# Fitting an Antibody to a DUF2187 Protein

An aspartate sat among the proline, valine and phenylalanine side chains of a helix, a negative charge in largely nonpolar surroundings. That helix and nearby loops formed the site for an antibody Fv on the DUF2187 domain-containing protein from Metabacillus. All structures and binding effects described here were computed rather than measured.

Target sequence: MHKEQPHSVTTVDYKRIDDNKCFVEVKGYDAILGSEFKGVIKFLNGEPFGDIIHPLNSSLSPDCRVFVTTYLITKYNEGEYN

Starting antibody: VH: EVQLQESGPSLVKPSQTLSLTCSVTGDSITRNLYSWIRKFPGNKLEYMGYIFLNGSTDYHPSLKSRISITRDTSKNQYYLQLNSVTTEDTATYYCARWGMDYWGQGTSVTVSS VL: DIVLTQSPATLSVTPGDSVSLSCRASQSVKRGIHWYQQKSHESPRLLIKYASVLESGIPSRFSGSGSGTDFTLSINSVETEDFGMYFCQQAFSLPYTFGGGTKLEIK

Here is the predicted structure of the unmutated complex.
């Protein structure tokens, strides 16, 4: 029973393809919806793309989508996906 | 310590453009999302919009025809521009970091003839 | 837009009383309610996220409950520093919206 917990996201795995492209798999919890999620993100030239962060196609709440996007960009810029 | 501080004019005439600055210290505006919120007389709060880590923006639909949020990463500042103001834009304007964990002190703006 | 209706508009209490503040949404927002306190001449202060998760540094006398359309902020044994305005905000769907506030004042 996962009641009363905040948003969470963790990196499950990643794969660097070249200097401009890498793939990142994440899993987490959307505290607004009360449900777990997982998804794959493609970084292209430092910008992340993927269904779970897509403004129109995401199944996440807008608040959680922003949370996940911020997490991904922070990890990328800190060199965590090299 | 993350700190946010609003600055700009306290009085603007109708039909003019309101321009405000948020100065951020203790964090880089390229690593987080930053927003503008306003509080009207009578304690009504309105979320105006925000600027993403990459500089893209998202605006409240009722404002999107006359709002612009921009930034200068070299100064670690972001800006609000609200065009064609009316007396209904009289409010206290706040800048805030996403997650709403850090707010500026607010700046009072009156729109009056 | 999702309308949040807070009640009562004003709540007059004596320090030591326990109180509950209501926030009702015009449609389900699931657990997407945050609560803020704003004292005179101060910026809003986040108290509770996701209806019930207490923000770090907020006293345990504050608690939140509810899901869907009906939400409650509770304060056990109100202290003198607790007087001020309380706002709920929905983070379920854009545009984010705020309730009209409840003023907690000394009796």
């Amino acid at each position: 029973m996962h009641k009363e917990q905040p948003h969470s996201v963790t990196t499950v795995d990643y794969k660097r393809i070249d200097d401009n492209k890498c793939f990142v798999e994440v899993k987490g919890y959307d505290a607004i919806l009360g449900s777990e999620f997982k998804g794959v993100i493609k970084f292209l030239n430092g910008e992340p793309f993927g269904d779970i962060i897509h403004p129109l196609n995401s199944s996440l709440s807008p608040d959680c989508r922003v949370f996940v996007t911020t997490y991904l960009i922070t990890k990328y810029n800190e060199g965590e996906y090299n | 310590e993350v700190q946010l501080q609003e600055s700009g004019p306290s009085l603007v005439k109708p039909s003019q453009t309101l321009s405000l600055t948020c100065s951020v210290t203790g964090d880089s505006i390229t690593r987080n999302l930053y927003s503008w919120i306003r509080k009207f007389p009578g304690n009504k709060l309105e979320y105006m919009g925000y600027i993403f880590l990459n500089g893209s923006t998202d605006y409240h639909p009722s404002l999107k025809s006359r709002i612009s949020i921009t930034r200068d990463t070299s100064k670690n500042q972001y800006y609000l521009q609200l065009n064609s103001v009316t007396t209904e834009d009289t409010a206290t304007y706040y800048c805030a970091r996403w997650g709403m964990d850090y707010w500026g002190q607010g700046t009072s703006v009156t729109v009056s003839s | 837009d999702i309308v949040l209706t807070q009640s009562p508009a004003t709540l007059s209490v004596t320090p030591g009383d326990s109180v509950s503040l209501s926030c009702r949404a015009s449609q389900s927002v699931k657990r997407g309610i945050h609560w803020y306190q704003q004292k005179s001449h101060e910026s809003p202060r986040l108290l509770i996220k996701y209806a019930s998760v207490l923000e770090s540094g907020i006293p345990s006398r504050f608690s939140g409950s509810g899901s869907g359309t009906d939400f409650t902020l509770s304060i056990n044994s109100v202290e003198t520093e607790d007087f001020g305005m309380y706002f709920c905000q929905q983070a379920f769907s854009l545009p984010y919206t705020f309730g009209g506030g409840t003023k907690l004042e000394i009796k």

Residues were numbered sequentially along each chain. At the start, the heavy chain covered target helix residues V66, F67 and I73, while the light chain met target P62 and D63, the I32–L33 loop and the segment from E4 to H7.

## The light-chain loops and neighboring CDR-H2

Swapped into the starting design, the light-chain change A to D at position 91 greatly impaired predicted binding. The small alanine had rested against target D63, and the variant could not be placed reliably. Repulsion between neighboring carboxylates was a likely cause.

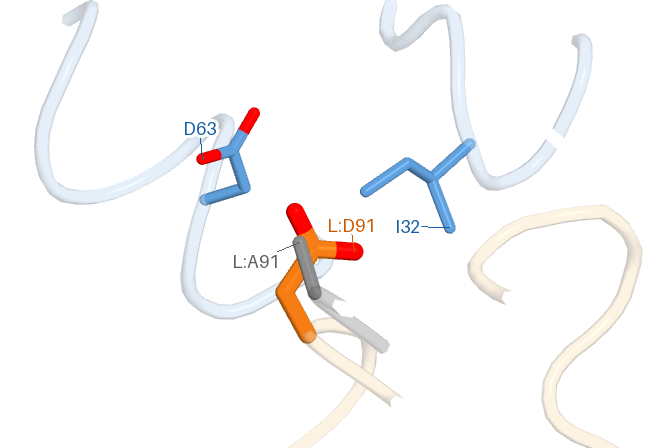
Light-chain A to D at position 91 is shown near target I32 and D63, with the old side chain gray, the new one orange and target residues blue. Only one of the repeated predictions is pictured each time, with dashes for its possible hydrogen bonds; the text goes by what most predictions agree on, which may be fewer bonds.

For light-chain R to K at position 31, the predicted call was no real difference. Lysine kept the packing and the backbone-to-backbone hydrogen bond with target I32, but lost arginine's hydrogen bonds to target Y29 and the A31 backbone. Those bonds therefore seemed dispensable, though the starting design remained the running best.

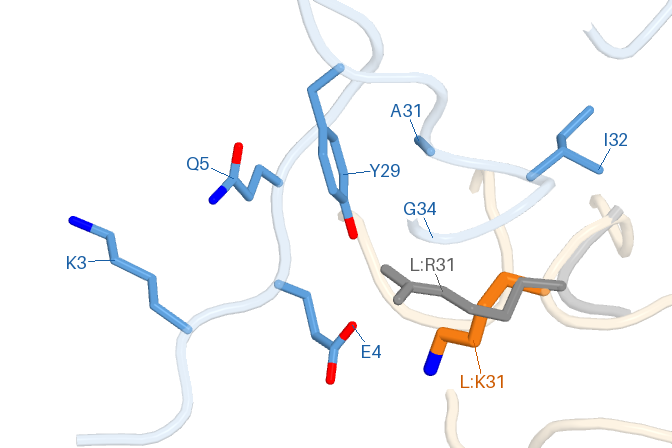
Light-chain R to K at position 31 is shown with target Y29, A31 and I32.

The variant combining heavy-chain Y to A at position 50 with light-chain F to Y at position 92 showed essentially unchanged predicted binding. Alanine gave up a marginal contact with target V66, while the new tyrosine covered target I32 and L33 as phenylalanine had, plausibly because the ring was preserved. Neither change was kept.

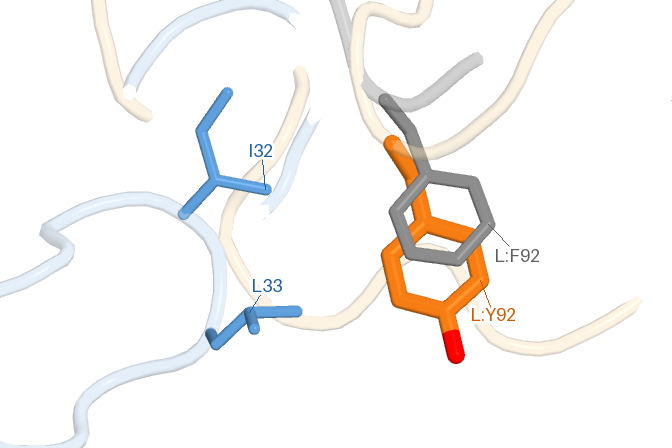
Light-chain F to Y at position 92 is shown beside target I32 and L33.

Introduced into the running best, light-chain R to E at position 31 severely weakened modelled binding. No dependable pose replaced arginine's contacts with target Y29, A31 and I32. Since lysine had been tolerated, charge reversal near target E4 was a reasonable suspect.

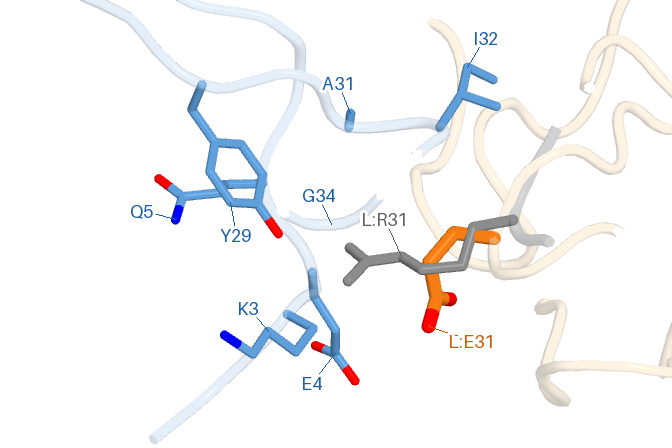
Light-chain R to E at position 31 is shown with target E4, Y29, A31 and I32.

For heavy-chain N to S at position 54 with light-chain F to Y at position 92, the computed call was far worse. The asparagine had made no consistent contact, the phenylalanine had lain against target I32 and L33, and the variant's placement was uncertain. The same tyrosine had been tolerated in another pairing, so the contacts did not explain this loss.

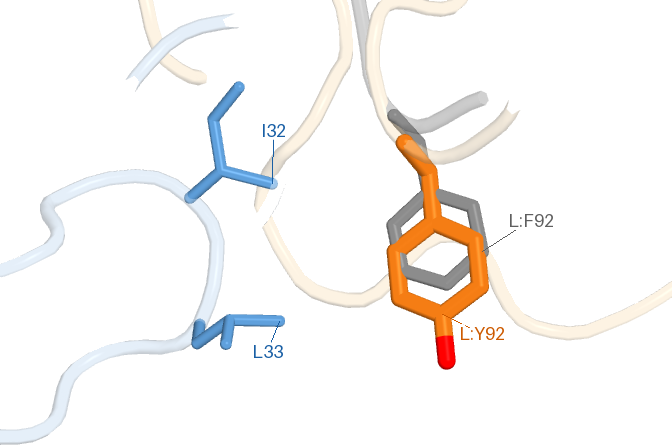
Target I32 and L33 are drawn with light-chain F to Y at position 92.

## The heavy-chain loops along the helix

The variant with heavy-chain L to Y at position 53 and W to Y at position 98 showed better predicted binding and became the running best. Leucine had reached only target I73, whereas heavy-chain Y53 also spanned target P48 and T69. Heavy-chain Y98 preserved tryptophan's contacts with target V66 and F67, added packing against D63, and hydrogen-bonded to that aspartate's side chain and backbone. Tyrosine appeared to suit this mixed surface, offering a ring to the nonpolar residues and a hydroxyl to the acid. Because the changes arrived together, neither could take sole credit.

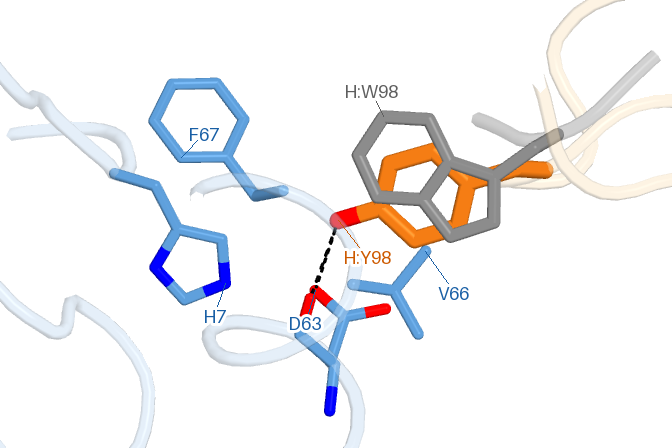
Heavy-chain W to Y at position 98 is shown among target H7, D63, V66 and F67.

Placed in the new running best, heavy-chain N to Y at position 32 and L to I at position 33 impaired predicted binding. Tyrosine made fuller contact with target T70 than asparagine had, and isoleucine still met target V66. However, heavy-chain F52 lost its packing against target V66 and T69, and heavy-chain Y98 lost its bond to the target D63 side chain. These losses may have outweighed the gains, which included a hydrogen bond from light-chain S52 to target E4.

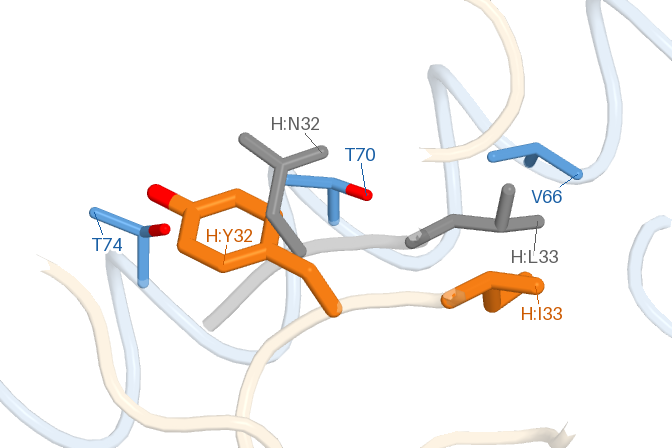
Heavy-chain N to Y at position 32 and L to I at position 33 are shown with target V66, T70 and T74.

For heavy-chain D to Y at position 58, the predicted call was far better, and the change was carried forward. Neither residue touched the target consistently, so direct contact could not account for the gain. Elsewhere, heavy-chain R31 gained contact with target I73, heavy-chain Y50 hydrogen-bonded to target R65, and heavy-chain F52 reached target T70. Removing a charge or adding a ring may have settled the neighboring loops against the helix.

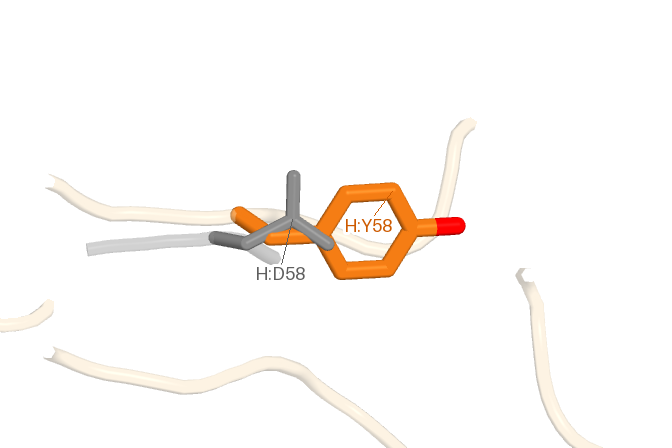
Heavy-chain D to Y at position 58 is shown with no target residue near enough to draw.

## The target's I32 loop and D63 patch

The variant with light-chain R to Y at position 31 showed much poorer predicted binding. In the running best, arginine lay against target I32 and shared a backbone hydrogen bond with it; with tyrosine, no reliable arrangement emerged. Together with the lysine and glutamate results, this suggested a preference for a flexible, positive side chain.

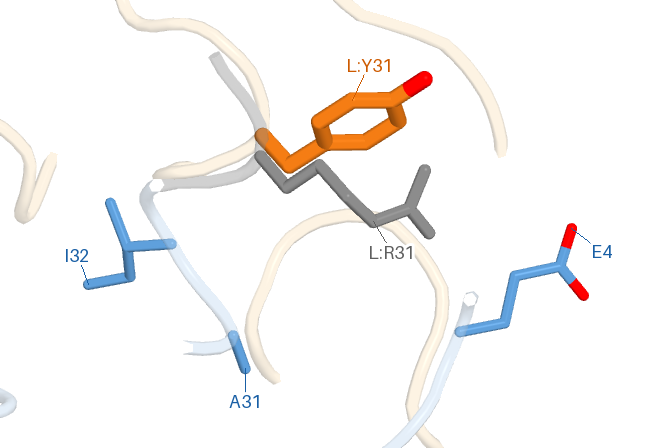
Light-chain R to Y at position 31 is laid onto the earlier pose beside target E4, A31 and I32.

Swapped into the running best, heavy-chain F to I at position 52 and Y to R at position 98 sharply reduced computed binding. Isoleucine lost phenylalanine's contacts with target V66, T69 and T70. Arginine formed a salt bridge with target D63 but lacked tyrosine's bond to its backbone and packing against D63, V66 and F67. Pairing the charges apparently could not repay the loss of both rings.

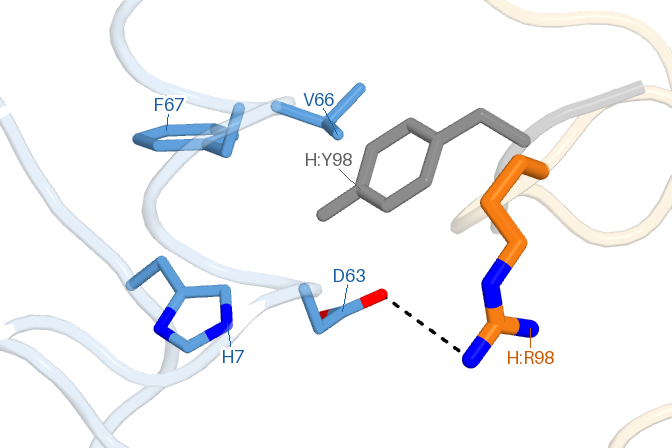
Heavy-chain Y to R at position 98 is shown with target H7, D63, V66 and F67.

For heavy-chain Y to E at position 98 with light-chain L to I at position 94, the modelled call was far worse. Tyrosine had bonded to target D63 and leucine had leaned on target P62, but the variant found no trustworthy placement. An acid facing D63 was probably unfavorable, although the differently branched isoleucine could also have contributed.

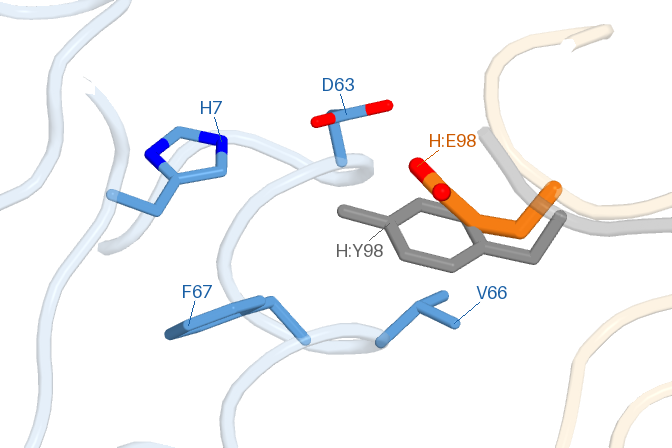
Heavy-chain Y to E at position 98 is overlaid on the earlier pose with target H7, D63, V66 and F67.

The variant with heavy-chain N to L at position 32 and light-chain R to K at position 31 showed poorer predicted binding. Leucine pressed against target T70, which asparagine had only grazed, and lysine added a salt bridge to target E4 while holding I32. Meanwhile, heavy-chain R31 lost target I73 and N77, and heavy-chain F52 lost target T70. Lysine alone had earlier been neutral, so suspicion fell on heavy-chain position 32, where replacement again coincided with disturbed neighbors, though it was never tested alone.

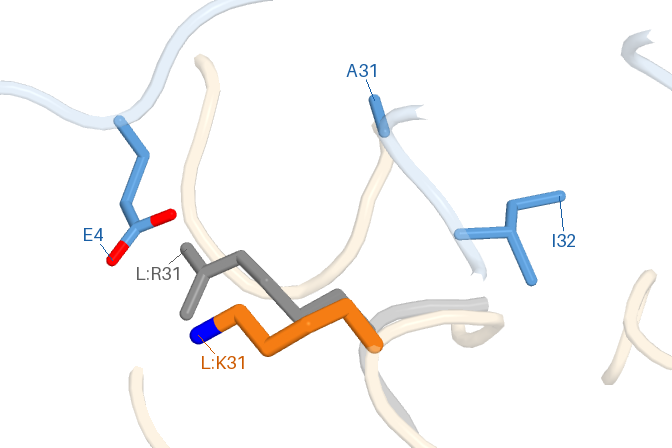
Light-chain R to K at position 31 is shown near target E4, A31 and I32.

Introduced together, heavy-chain Y to K at position 98 and light-chain L to G at position 94 greatly impaired expected binding relative to the running best. Lysine lost tyrosine's hydrogen bonds to target D63 and only brushed V66 and F67, while glycine gave up leucine's contact with target P62. Both changes stripped packing from the helix, so either could have been costly.

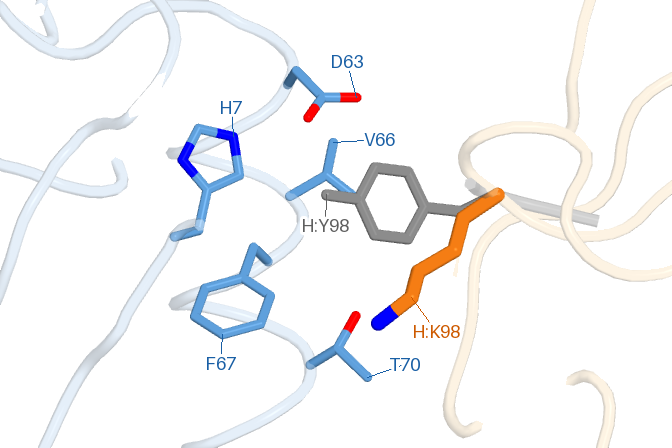
Heavy-chain Y to K at position 98 is shown with target D63, V66 and F67.

For heavy-chain R to G at position 31 with heavy-chain Y to M at position 98, the predicted call was far worse. Glycine surrendered arginine's contacts with target I73 and N77 and merely skimmed T70. Methionine retained target V66 but not F67 or D63, consistent with its lack of a ring and a hydroxyl. The two effects could not be separated.

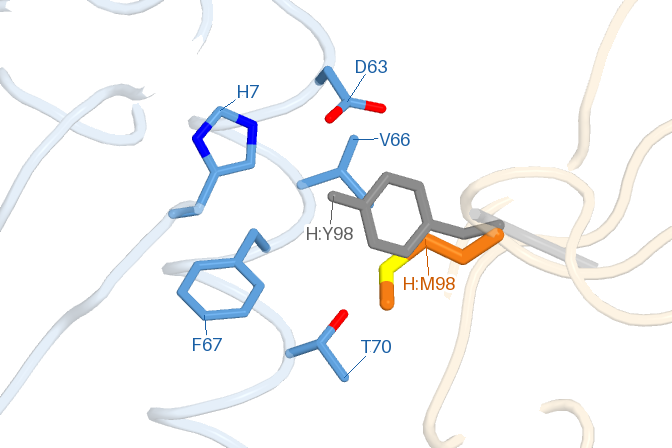
Heavy-chain Y to M at position 98 is shown beside target D63, V66 and F67.

## The middle and start of the helix

The variant with heavy-chain F to Y at position 52 showed much poorer computed binding than the running best. The ring still met target V66 and T69 and the residue gained a hydrogen bond to T69, but contact with T70 disappeared. This lone change isolated the cost of a hydroxyl, which perhaps shifted a snug ring or was expensive to remove from water.

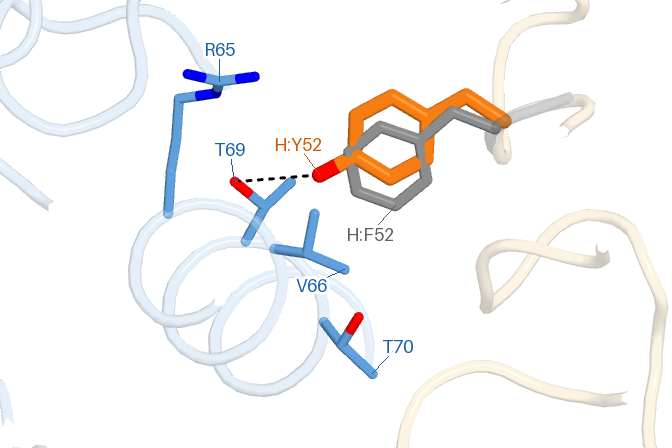
Heavy-chain F to Y at position 52 is shown with target R65, V66, T69 and T70.

Swapped into the running best, light-chain G to T at position 32 and Y to M at position 96 severely impaired predicted binding. Glycine had lightly touched target I32, while tyrosine had rested on target P62 and hydrogen-bonded to the D63 backbone. The variant's pose was unresolved, leaving crowding by threonine and loss of the tyrosine's bond as possible causes.

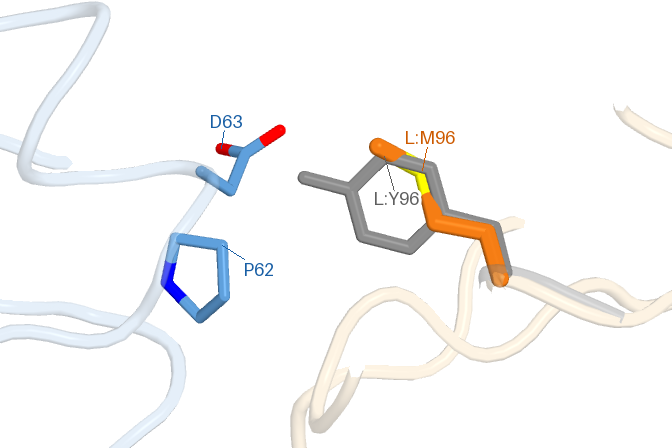
Light-chain Y to M at position 96 is laid onto the earlier pose with target P62 and D63.

## The whole interface

The overall best design carried three heavy-chain changes: L to Y at position 53, D to Y at position 58 and W to Y at position 98. It had a confidently modelled interface and was predicted to bind far better than the start.

Final sequence: VH: EVQLQESGPSLVKPSQTLSLTCSVTGDSITRNLYSWIRKFPGNKLEYMGYIFYNGSTYYHPSLKSRISITRDTSKNQYYLQLNSVTTEDTATYYCARYGMDYWGQGTSVTVSS VL: DIVLTQSPATLSVTPGDSVSLSCRASQSVKRGIHWYQQKSHESPRLLIKYASVLESGIPSRFSGSGSGTDFTLSINSVETEDFGMYFCQQAFSLPYTFGGGTKLEIK

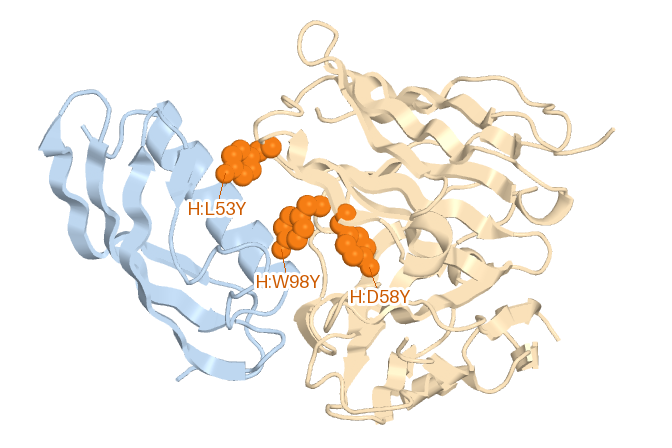
The final complex is shown with the target pale blue, the binder pale orange and side chains differing from the start as orange spheres.

On the heavy chain, the predictions favored aromatic coverage of the helix: Y98 to join target D63 with V66 and F67, F52 without a hydroxyl against target V66, T69 and T70, and Y53 across target P48, T69 and I73. They also favored heavy-chain Y58, apparently as indirect support, and leaving heavy-chain R31, N32 and L33 in place.

On the light chain, they favored arginine or lysine at position 31 beside target I32, and alanine over aspartate at position 91. Less directly, they supported keeping a ring at light-chain position 92 over target I32 and L33, and light-chain L94 and Y96 against target P62.

They disfavored acids facing target D63 or at light-chain position 31, and new salt bridges or hydrogen bonds gained at the expense of packing along the helix.